Designing a minibinder for peptide-methionine (R)-S-oxide reductase

The surface this binder covers is made mostly of loops, with a little helix and strand, and it mixes acidic side chains with aromatic rings and prolines. It belongs to a peptide-methionine (R)-S-oxide reductase from Lophotrochozoa. All structures and binding effects described here are computed, and none is measured.

Target sequence: MWPSQLLLLITLFNMNILRLAAKKEPLTPVLQKAKMSCQDDGSCPKKIDKAELKKHLTPLQYRVTQEKGTESAFSGKYVKVTDEGVFNCIVCNSTLFSSESKFDSKSGWPSFSDVYERGRVALIDDYSHGMHRLEVKCKKCNAHLGHLFDDGPLPTKLRYCVNSASLDFKKWTTV

Starting binder, 64 residues: MTELEKELFKLLLEPQRYKVKRIQRLLKYYGPEGVEEYLNSKRSPASPETKKFMRLIFKLIMEQ

Folding the sequences together gives this model.
Amino acid sequence: MWPSQLLLLITLFNMNILRLAAKKEPLTPVLQKAKMSCQDDGSCPKKIDKAELKKHLTPLQYRVTQEKGTESAFSGKYVKVTDEGVFNCIVCNSTLFSSESKFDSKSGWPSFSDVYERGRVALIDDYSHGMHRLEVKCKKCNAHLGHLFDDGPLPTKLRYCVNSASLDFKKWTTV
Amino acid sequence: MTELEKELFKLLLEPQRYKVKRIQRLLKYYGPEGVEEYLNSKRSPASPETKKFMRLIFKLIMEQ
Repeated sequence: MWPSQLLLLITLFNMNILRLAAKKEPLTPVLQKAKMSCQDDGSCPKKIDKAELKKHLTPLQYRVTQEKGTESAFSGKYVKVTDEGVFNCIVCNSTLFSSESKFDSKSGWPSFSDVYERGRVALIDDYSHGMHRLEVKCKKCNAHLGHLFDDGPLPTKLRYCVNSASLDFKKWTTV
Repeated sequence: MTELEKELFKLLLEPQRYKVKRIQRLLKYYGPEGVEEYLNSKRSPASPETKKFMRLIFKLIMEQ
């Protein structure tokens, strides 16, 4: 076995060990309740042709929504937005979050304490990087949005930590 | 809400109608104490005017 092939195999084995360890870590009660509340209504997400998405999404938007990428902290255009409105999925235009739930988490990503309405997102177990997290996806088109944490403000205690590149902000008129 | 209040709700613009729905949702899932926690949060970017409107709506709902 060549040295570079051995290193690759050792790396892949170590990644599997971390994933198995993460599966033994239970979700906190707050996150478990959020996952159970996010009911599956039996609908299937729309499949969207990835070639068409590459034509209409920036490389960053595609990497985030289709390849589970994360934008750099503080780089997203909605991190500091305080205008009133709604945040739609950049892929399918489903309304996901509202400004009334947005808060400054000081994390470097847009953060929301709640969804726009029940059934707008799906919550999926994520065991990558030796952690048990909840991935947040658009329920309608399955685009990756970010992750859910339990360090948010009362009353929800939830933090939807979402990439700006997965969102399209629609400002409300205040007149 | 009374019938008069329901008719006035229909006349609100979309942003204000959603703020009413937000209070109703918070009340349903987190109770009156949860609504107070939301309205008193210093972590929210909601304007003082928005919070004042939402407090009025909360008061009207609770008086039913």

Each step makes one or more swaps in the parent, meaning the best binder so far, and is judged against it.

Step 1. Q: Does Y18G sacrifice binding strength? A: Yes, predicted strength falls, and the parent stays. In the binder's second helix, Tyr18 lies against target Ser98, Tyr116 and Trp172 and hydrogen-bonds to the Tyr116 backbone. With glycine, the binder cannot be placed reliably. Glycine has no side chain to reach this patch and may also loosen the helix.

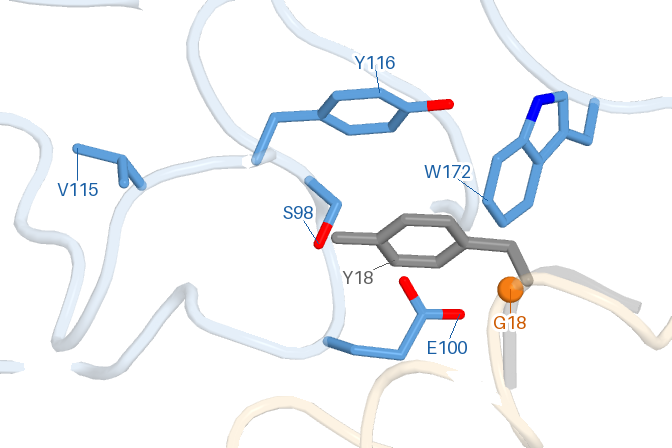
Y18G overlaid on the parent's pose, with the old side chain gray, the new residue orange, and target Ser98, Tyr116 and Trp172 blue. Here and below, any dashes link polar atoms that lie close in one sampled model; the text counts only contacts that most of the models share.

Step 2. Q: Does the Y30M variant represent an improvement in binding? A: No, a predicted regression, so it is dropped. Binder Tyr30, also in the second helix, rests on target Pro155 and Thr156, whereas the variant has no convincing bound arrangement. Aromatic rings stack well on proline, and flexible methionine is probably a poor substitute.

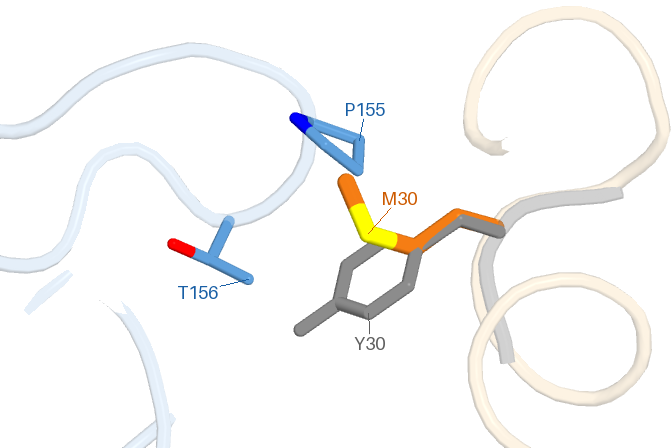
Y30M overlaid on the parent's pose, beside target Pro155 and Thr156.

Step 3. Q: How does R43L alter the way the binder recognises the target? A: Predicted recognition improves greatly, and this variant becomes the parent. In a binder loop, Leu43 keeps arginine's contacts with target Phe103 and Pro153, though not its backbone hydrogen bond with Asp104. Binder Arg25 gains a hydrogen bond to the backbone of target Val115. Leucine plausibly suits its nonpolar neighbours, but the contacts hardly explain so large a gain.

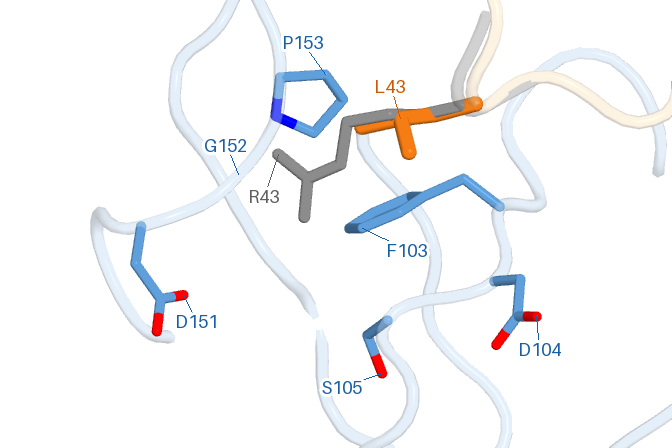
R43L beside target Phe103, Asp104 and Pro153.

Step 4. Q: How would you describe the impact of P15V+R25K+Y29D+E37W on binding? A: Strongly negative, by prediction, so the parent stays. Binder Pro15 normally meets target Trp172, while binder Arg25 forms a salt bridge with target Asp114 and hydrogen-bonds to the backbone of Val115 and Tyr116. Binder Tyr29 bonds to target Arg118, and binder Glu37, in the third helix, lies on target Leu154 and Pro155. The variant's placement is uncertain, and this step cannot single out a cause.

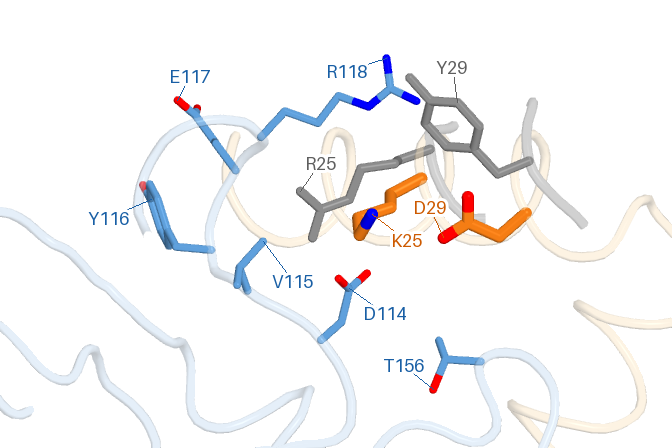
R25K and Y29D overlaid on the parent's pose, near target Asp114, Tyr116 and Arg118.

Step 5. Q: What happens to binding when the binder carries Y18E? A: Predicted binding stays about level, and the parent is retained. Glutamate still reaches target Tyr116 and Trp172, hydrogen-bonding to Tyr116, but leaves Ser98. Binder Leu13 and Glu14 gain contact with target Val175 and Trp172 respectively, and binder Lys19 pairs with target Glu100, while binder Arg25 loses its bonds to the target backbone. These changes may cancel, and a ring at position 18 appears optional.

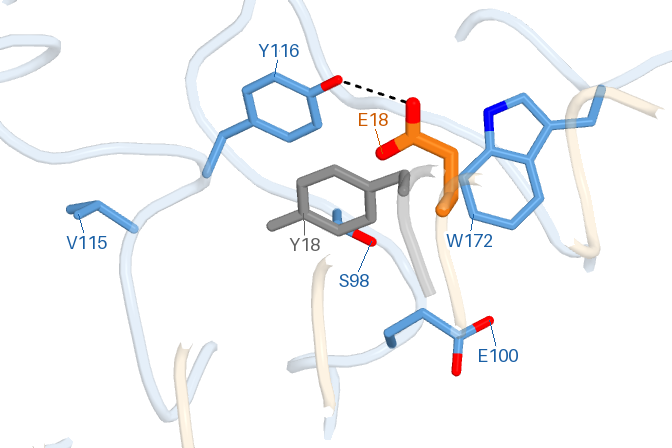
Y18E beside target Ser98, Tyr116 and Trp172.

Step 6. Q: R25P would impair recognition of the target. True? A: True, predicted recognition is badly impaired, and the swap is discarded. Proline cannot supply arginine's salt bridge to target Asp114 or its bonds to the neighbouring backbone, and no dependable complex emerges. It may also kink the binder's second helix, so lost contacts and lost shape cannot be separated.

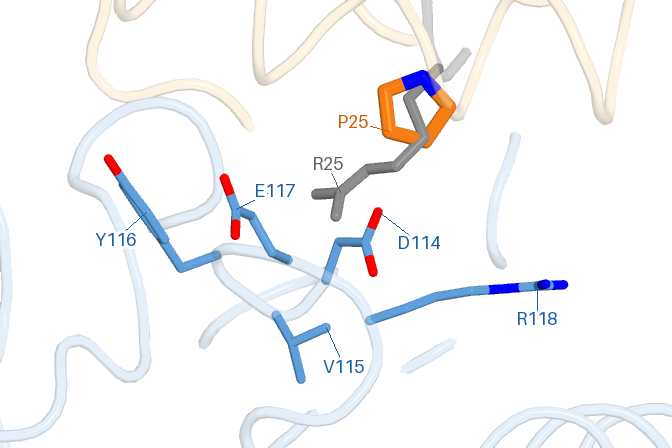
R25P overlaid on the parent's pose, near target Asp114, Val115 and Tyr116.

Step 7. Q: Does R25K+Y29F+E37I+S41R sacrifice binding strength? A: Yes, predicted strength drops sharply, and the parent stands. Lysine keeps the charge facing target Asp114 but has less capacity for hydrogen bonding, and phenylalanine lacks a hydroxyl to offer target Arg118. Isoleucine puts a branched side chain by target Leu154, while arginine enlarges binder Ser41, a loop residue with no regular partner. Without a trustworthy bound model, each remains a suspect.

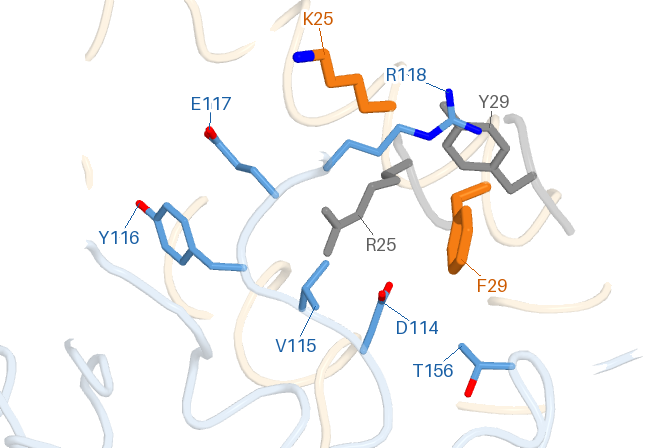
Y29F and R25K overlaid on the parent's pose, near target Asp114 and Arg118.

Step 8. Q: Does the Y30V variant represent an improvement in binding? A: No, a large predicted regression, and it is not kept. The binder no longer settles clearly on the target. Valine is probably too short to cover target Pro155 and Thr156 as tyrosine does, and it fits helices poorly. Together with methionine, it suggests that being nonpolar is not enough here.

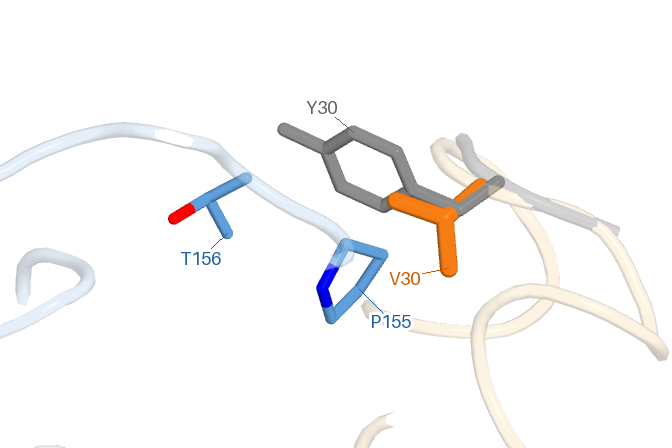
Y30V overlaid on the parent's pose, beside target Pro155 and Thr156.

Step 9. Q: How does P15I alter the way the binder recognises the target? A: Modelled recognition worsens greatly, so proline stays. Binder Pro15 sits early in the second helix against target Trp172, and isoleucine leaves the docking unresolved. Proline's compact, rigid ring may both fit the tryptophan and shape the start of the helix.

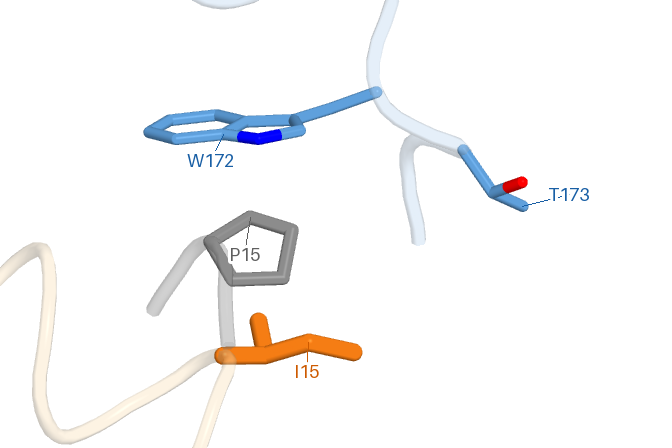
P15I overlaid on the parent's pose, beside target Trp172 and Thr173.

Step 10. Q: How would you describe the impact of Y38K+S41N+L43R+L60I on binding? A: Very negative, the prediction says, and nothing carries forward. The swaps remove binder Tyr38, which hydrogen-bonds from the third helix to the backbone of target Glu100, and restore arginine beside target Phe103 and Pro153. Binder Ser41 and Leu60 have no lasting target contacts to lose. Undoing step 3 probably contributes, but the variant cannot be positioned with confidence and no swap is isolated.

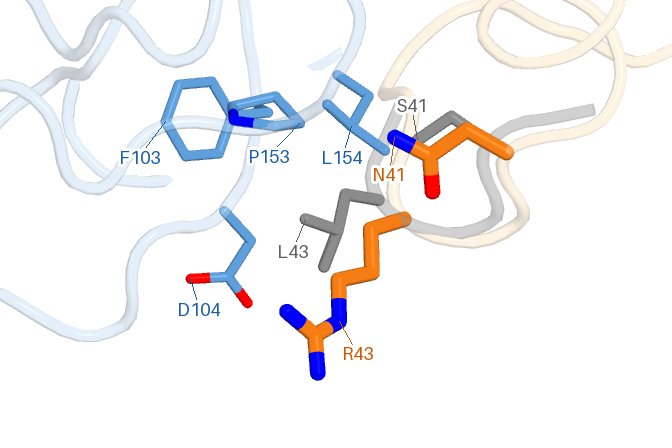
L43R and S41N overlaid on the parent's pose, near target Phe103, Pro153 and Leu154.

Step 11. Q: What happens to binding when the binder carries Y38F+S41V+S47A+T50D? A: Binding is expected to deteriorate severely, so the parent stays. Binder Phe38 trades the bond to target Glu100's backbone for packing against Glu100, Ser101 and Pro155. Binder Val41 reaches target Pro153, and binder Ala47 grazes target Thr82 instead of Glu84. In the binder's fourth helix, Asp50 replaces a hydrogen bond to target Glu84 with a like charge. Elsewhere, binder Tyr18 and Arg22 gain contacts while Lys19, Glu37 and Leu43 lose some. Repulsion and lost hydrogen bonds are plausible causes, though neither is tested alone.

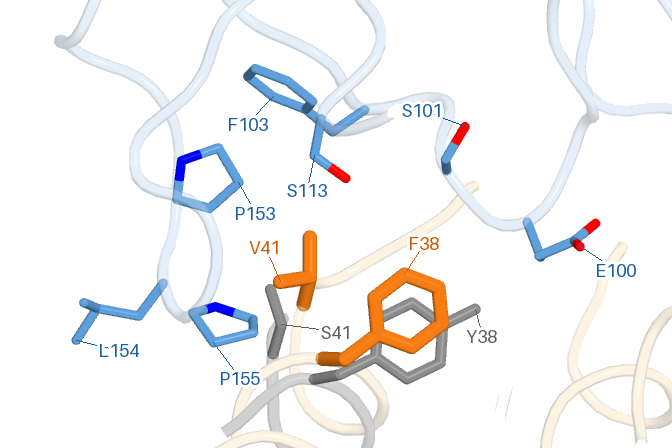
Y38F and S41V beside target Glu100, Ser101, Pro153 and Pro155.

Step 12. Q: P15V would impair recognition of the target. True? A: True, computed recognition suffers heavily, and the swap is dropped. Like isoleucine, valine replaces the proline against target Trp172 and yields no reliable complex, again suggesting that the ring's shape matters. This swap alone could account for step 4, although that does not clear its companions.

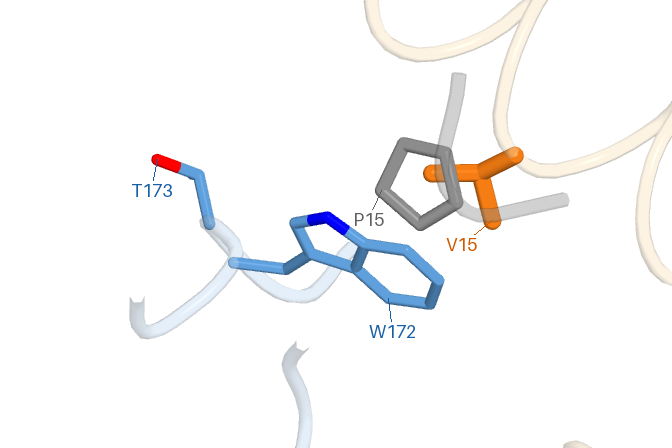
P15V overlaid on the parent's pose, beside target Trp172 and Thr173.

Step 13. Q: Does Q16Y sacrifice binding strength? A: Yes, much predicted strength is lost, and the parent remains. Binder Gln16, in the second helix, has no persistent target contact, yet tyrosine leaves the binding mode in doubt. The contacts do not explain this result.

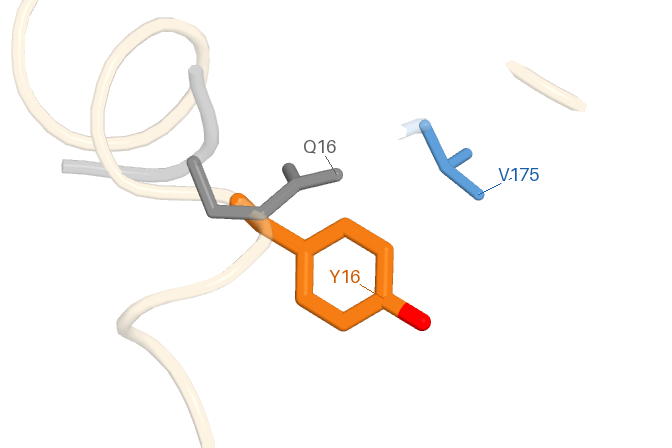
Q16Y shown with target Val175.

Step 14. Q: Does the R22Y variant represent an improvement in binding? A: Yes, a predicted improvement, and Tyr22 joins Leu43 in the new parent. From the second helix, binder Arg22 forms a salt bridge with target Asp114 and hydrogen-bonds to Ser101 and the Val115 backbone. Tyrosine hydrogen-bonds to Ser101 and Asp114 and leans against the latter. Binder Tyr18 and Lys19 gain packing and a salt bridge, respectively, with target Glu100, while binder Glu37 leaves target Pro155. A closer fit may outweigh the lost charge pair.

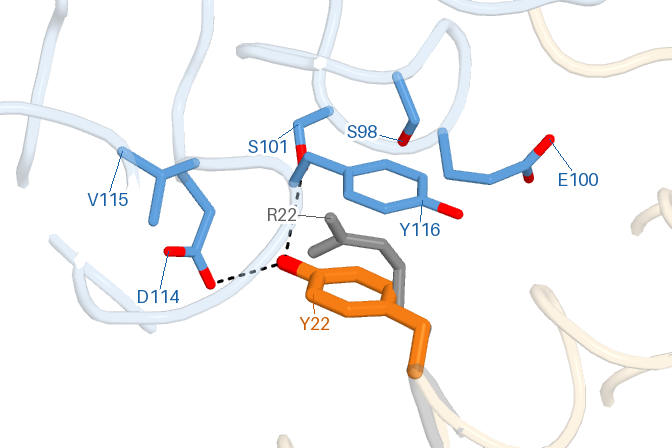
R22Y beside target Glu100, Ser101, Asp114 and Val115.

Step 15. Q: How does L43R alter the way the binder recognises the target? A: Predicted recognition worsens, so the parent keeps leucine. Either side chain touches target Phe103 and Pro153, and the losses lie elsewhere. Binder Lys19 loses its salt bridge and Tyr38 its packing with target Glu100, and binder Tyr22 loses its bond to target Ser101. This loop position may influence how the helices sit.

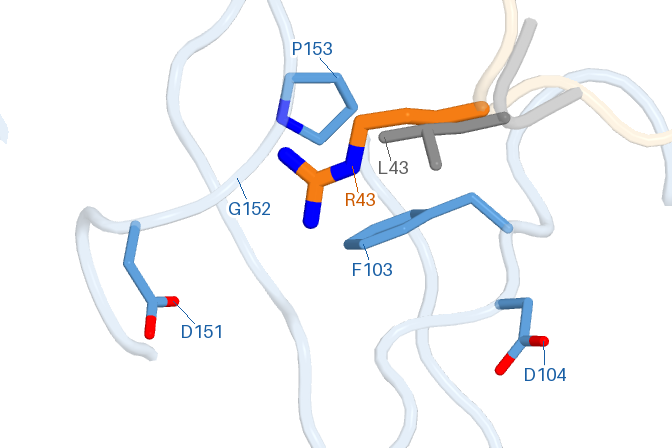
L43R beside target Phe103, Asp104 and Pro153.

Step 16. Q: How would you describe the impact of L26G on binding? A: Sharply negative in the model, and the swap is set aside. Binder Leu26 only brushes target Pro155. With glycine that contact goes, the binder shifts, and its Tyr22 separates from target Ser101 and Asp114. Leucine probably supports the second helix and so positions its neighbours.

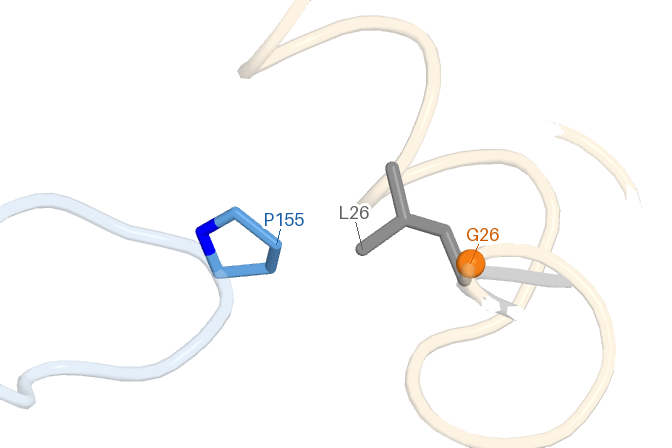
L26G shown with target Pro155.

Step 17. Q: What happens to binding when the binder carries E37Q? A: Binding is predicted to stay about level, and the parent is unchanged. Glutamine keeps the contact with target Leu154 and adds Pro155, while binder Pro45 loses touch with target Lys102. The negative charge seems dispensable against this nonpolar patch.

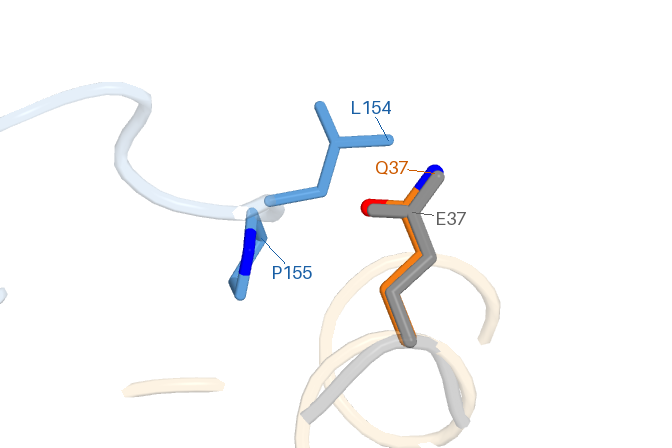
E37Q beside target Leu154 and Pro155.

Step 18. Q: Y29E+L43R+S44F+P45N would impair recognition of the target. True? A: Not true; predicted recognition improves, and all these swaps are kept. Binder Glu29 replaces tyrosine's hydrogen bond and packing with a salt bridge to target Arg118, though it approaches the like-charged Asp114. Binder Arg43 still meets target Phe103 and Pro153. Where binder Ser44 only skims target Lys102, Phe44 settles against target Ser101, Ser113 and Pro153. Binder Asn45 retains proline's contacts with target Thr82 and Lys102 and adds hydrogen bonds to the backbones of Val81 and Lys102. Meanwhile, binder Tyr22 loses its bond to target Ser101, and binder Arg25 nears the positive target Arg118. The richer loop contacts may outweigh these costs, but no single swap can take the credit.

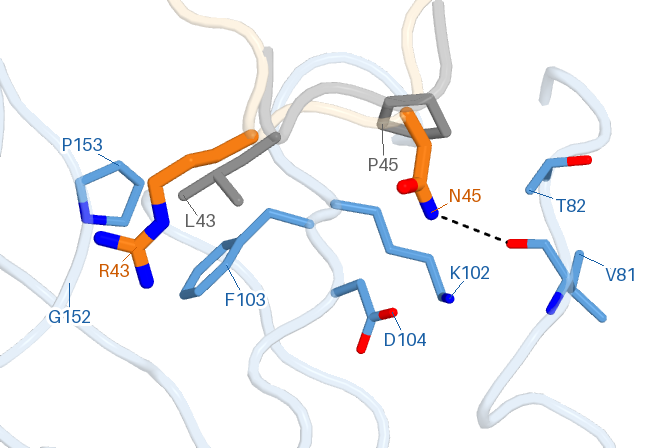
P45N and L43R beside target Val81, Thr82, Lys102, Phe103 and Pro153.

The best design overall comes from step 18 and is predicted to bind far better than the start. It carries R22Y+Y29E+S44F+P45N, with position 43 back at its original arginine.

Final binder: MTELEKELFKLLLEPQRYKVKYIQRLLKEYGPEGVEEYLNSKRFNASPETKKFMRLIFKLIMEQ

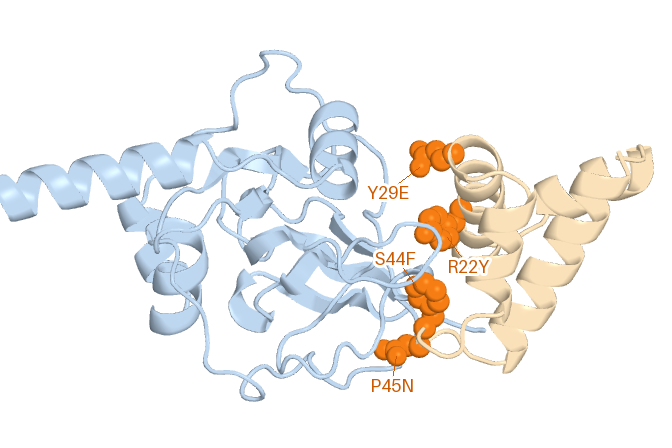
The whole final complex, with the target pale blue, the binder pale orange, and side chains that differ from the start as orange spheres.

The predictions favor a binder whose second helix carries much of the interface. They favor proline at 15 against target Trp172, tyrosine or glutamate at 18 reaching target Tyr116, and tyrosine at 30 over target Pro155. Facing target Asp114, tyrosine is preferred to arginine at 22, and arginine is retained at 25, although only proline is tried there alone. Binder Lys19, never varied, pairs with target Glu84 and Glu100.

Beyond that helix, position 37 accepts glutamate or glutamine beside target Leu154, and the best design keeps binder Tyr38 and Thr50 as hydrogen-bond partners for target Glu100 and Glu84. In the binder loop, leucine beats arginine at 43 whenever it is the only difference. Phe44 and Asn45 add packing and backbone bonds, but are supported only as a group with Glu29 and Arg43.

The predictions argue against glycine at binder positions 18 or 26, proline at 25, valine or isoleucine at 15, tyrosine at 16, and methionine or valine at 30. More tentatively, they discourage an acidic side chain facing target Glu84.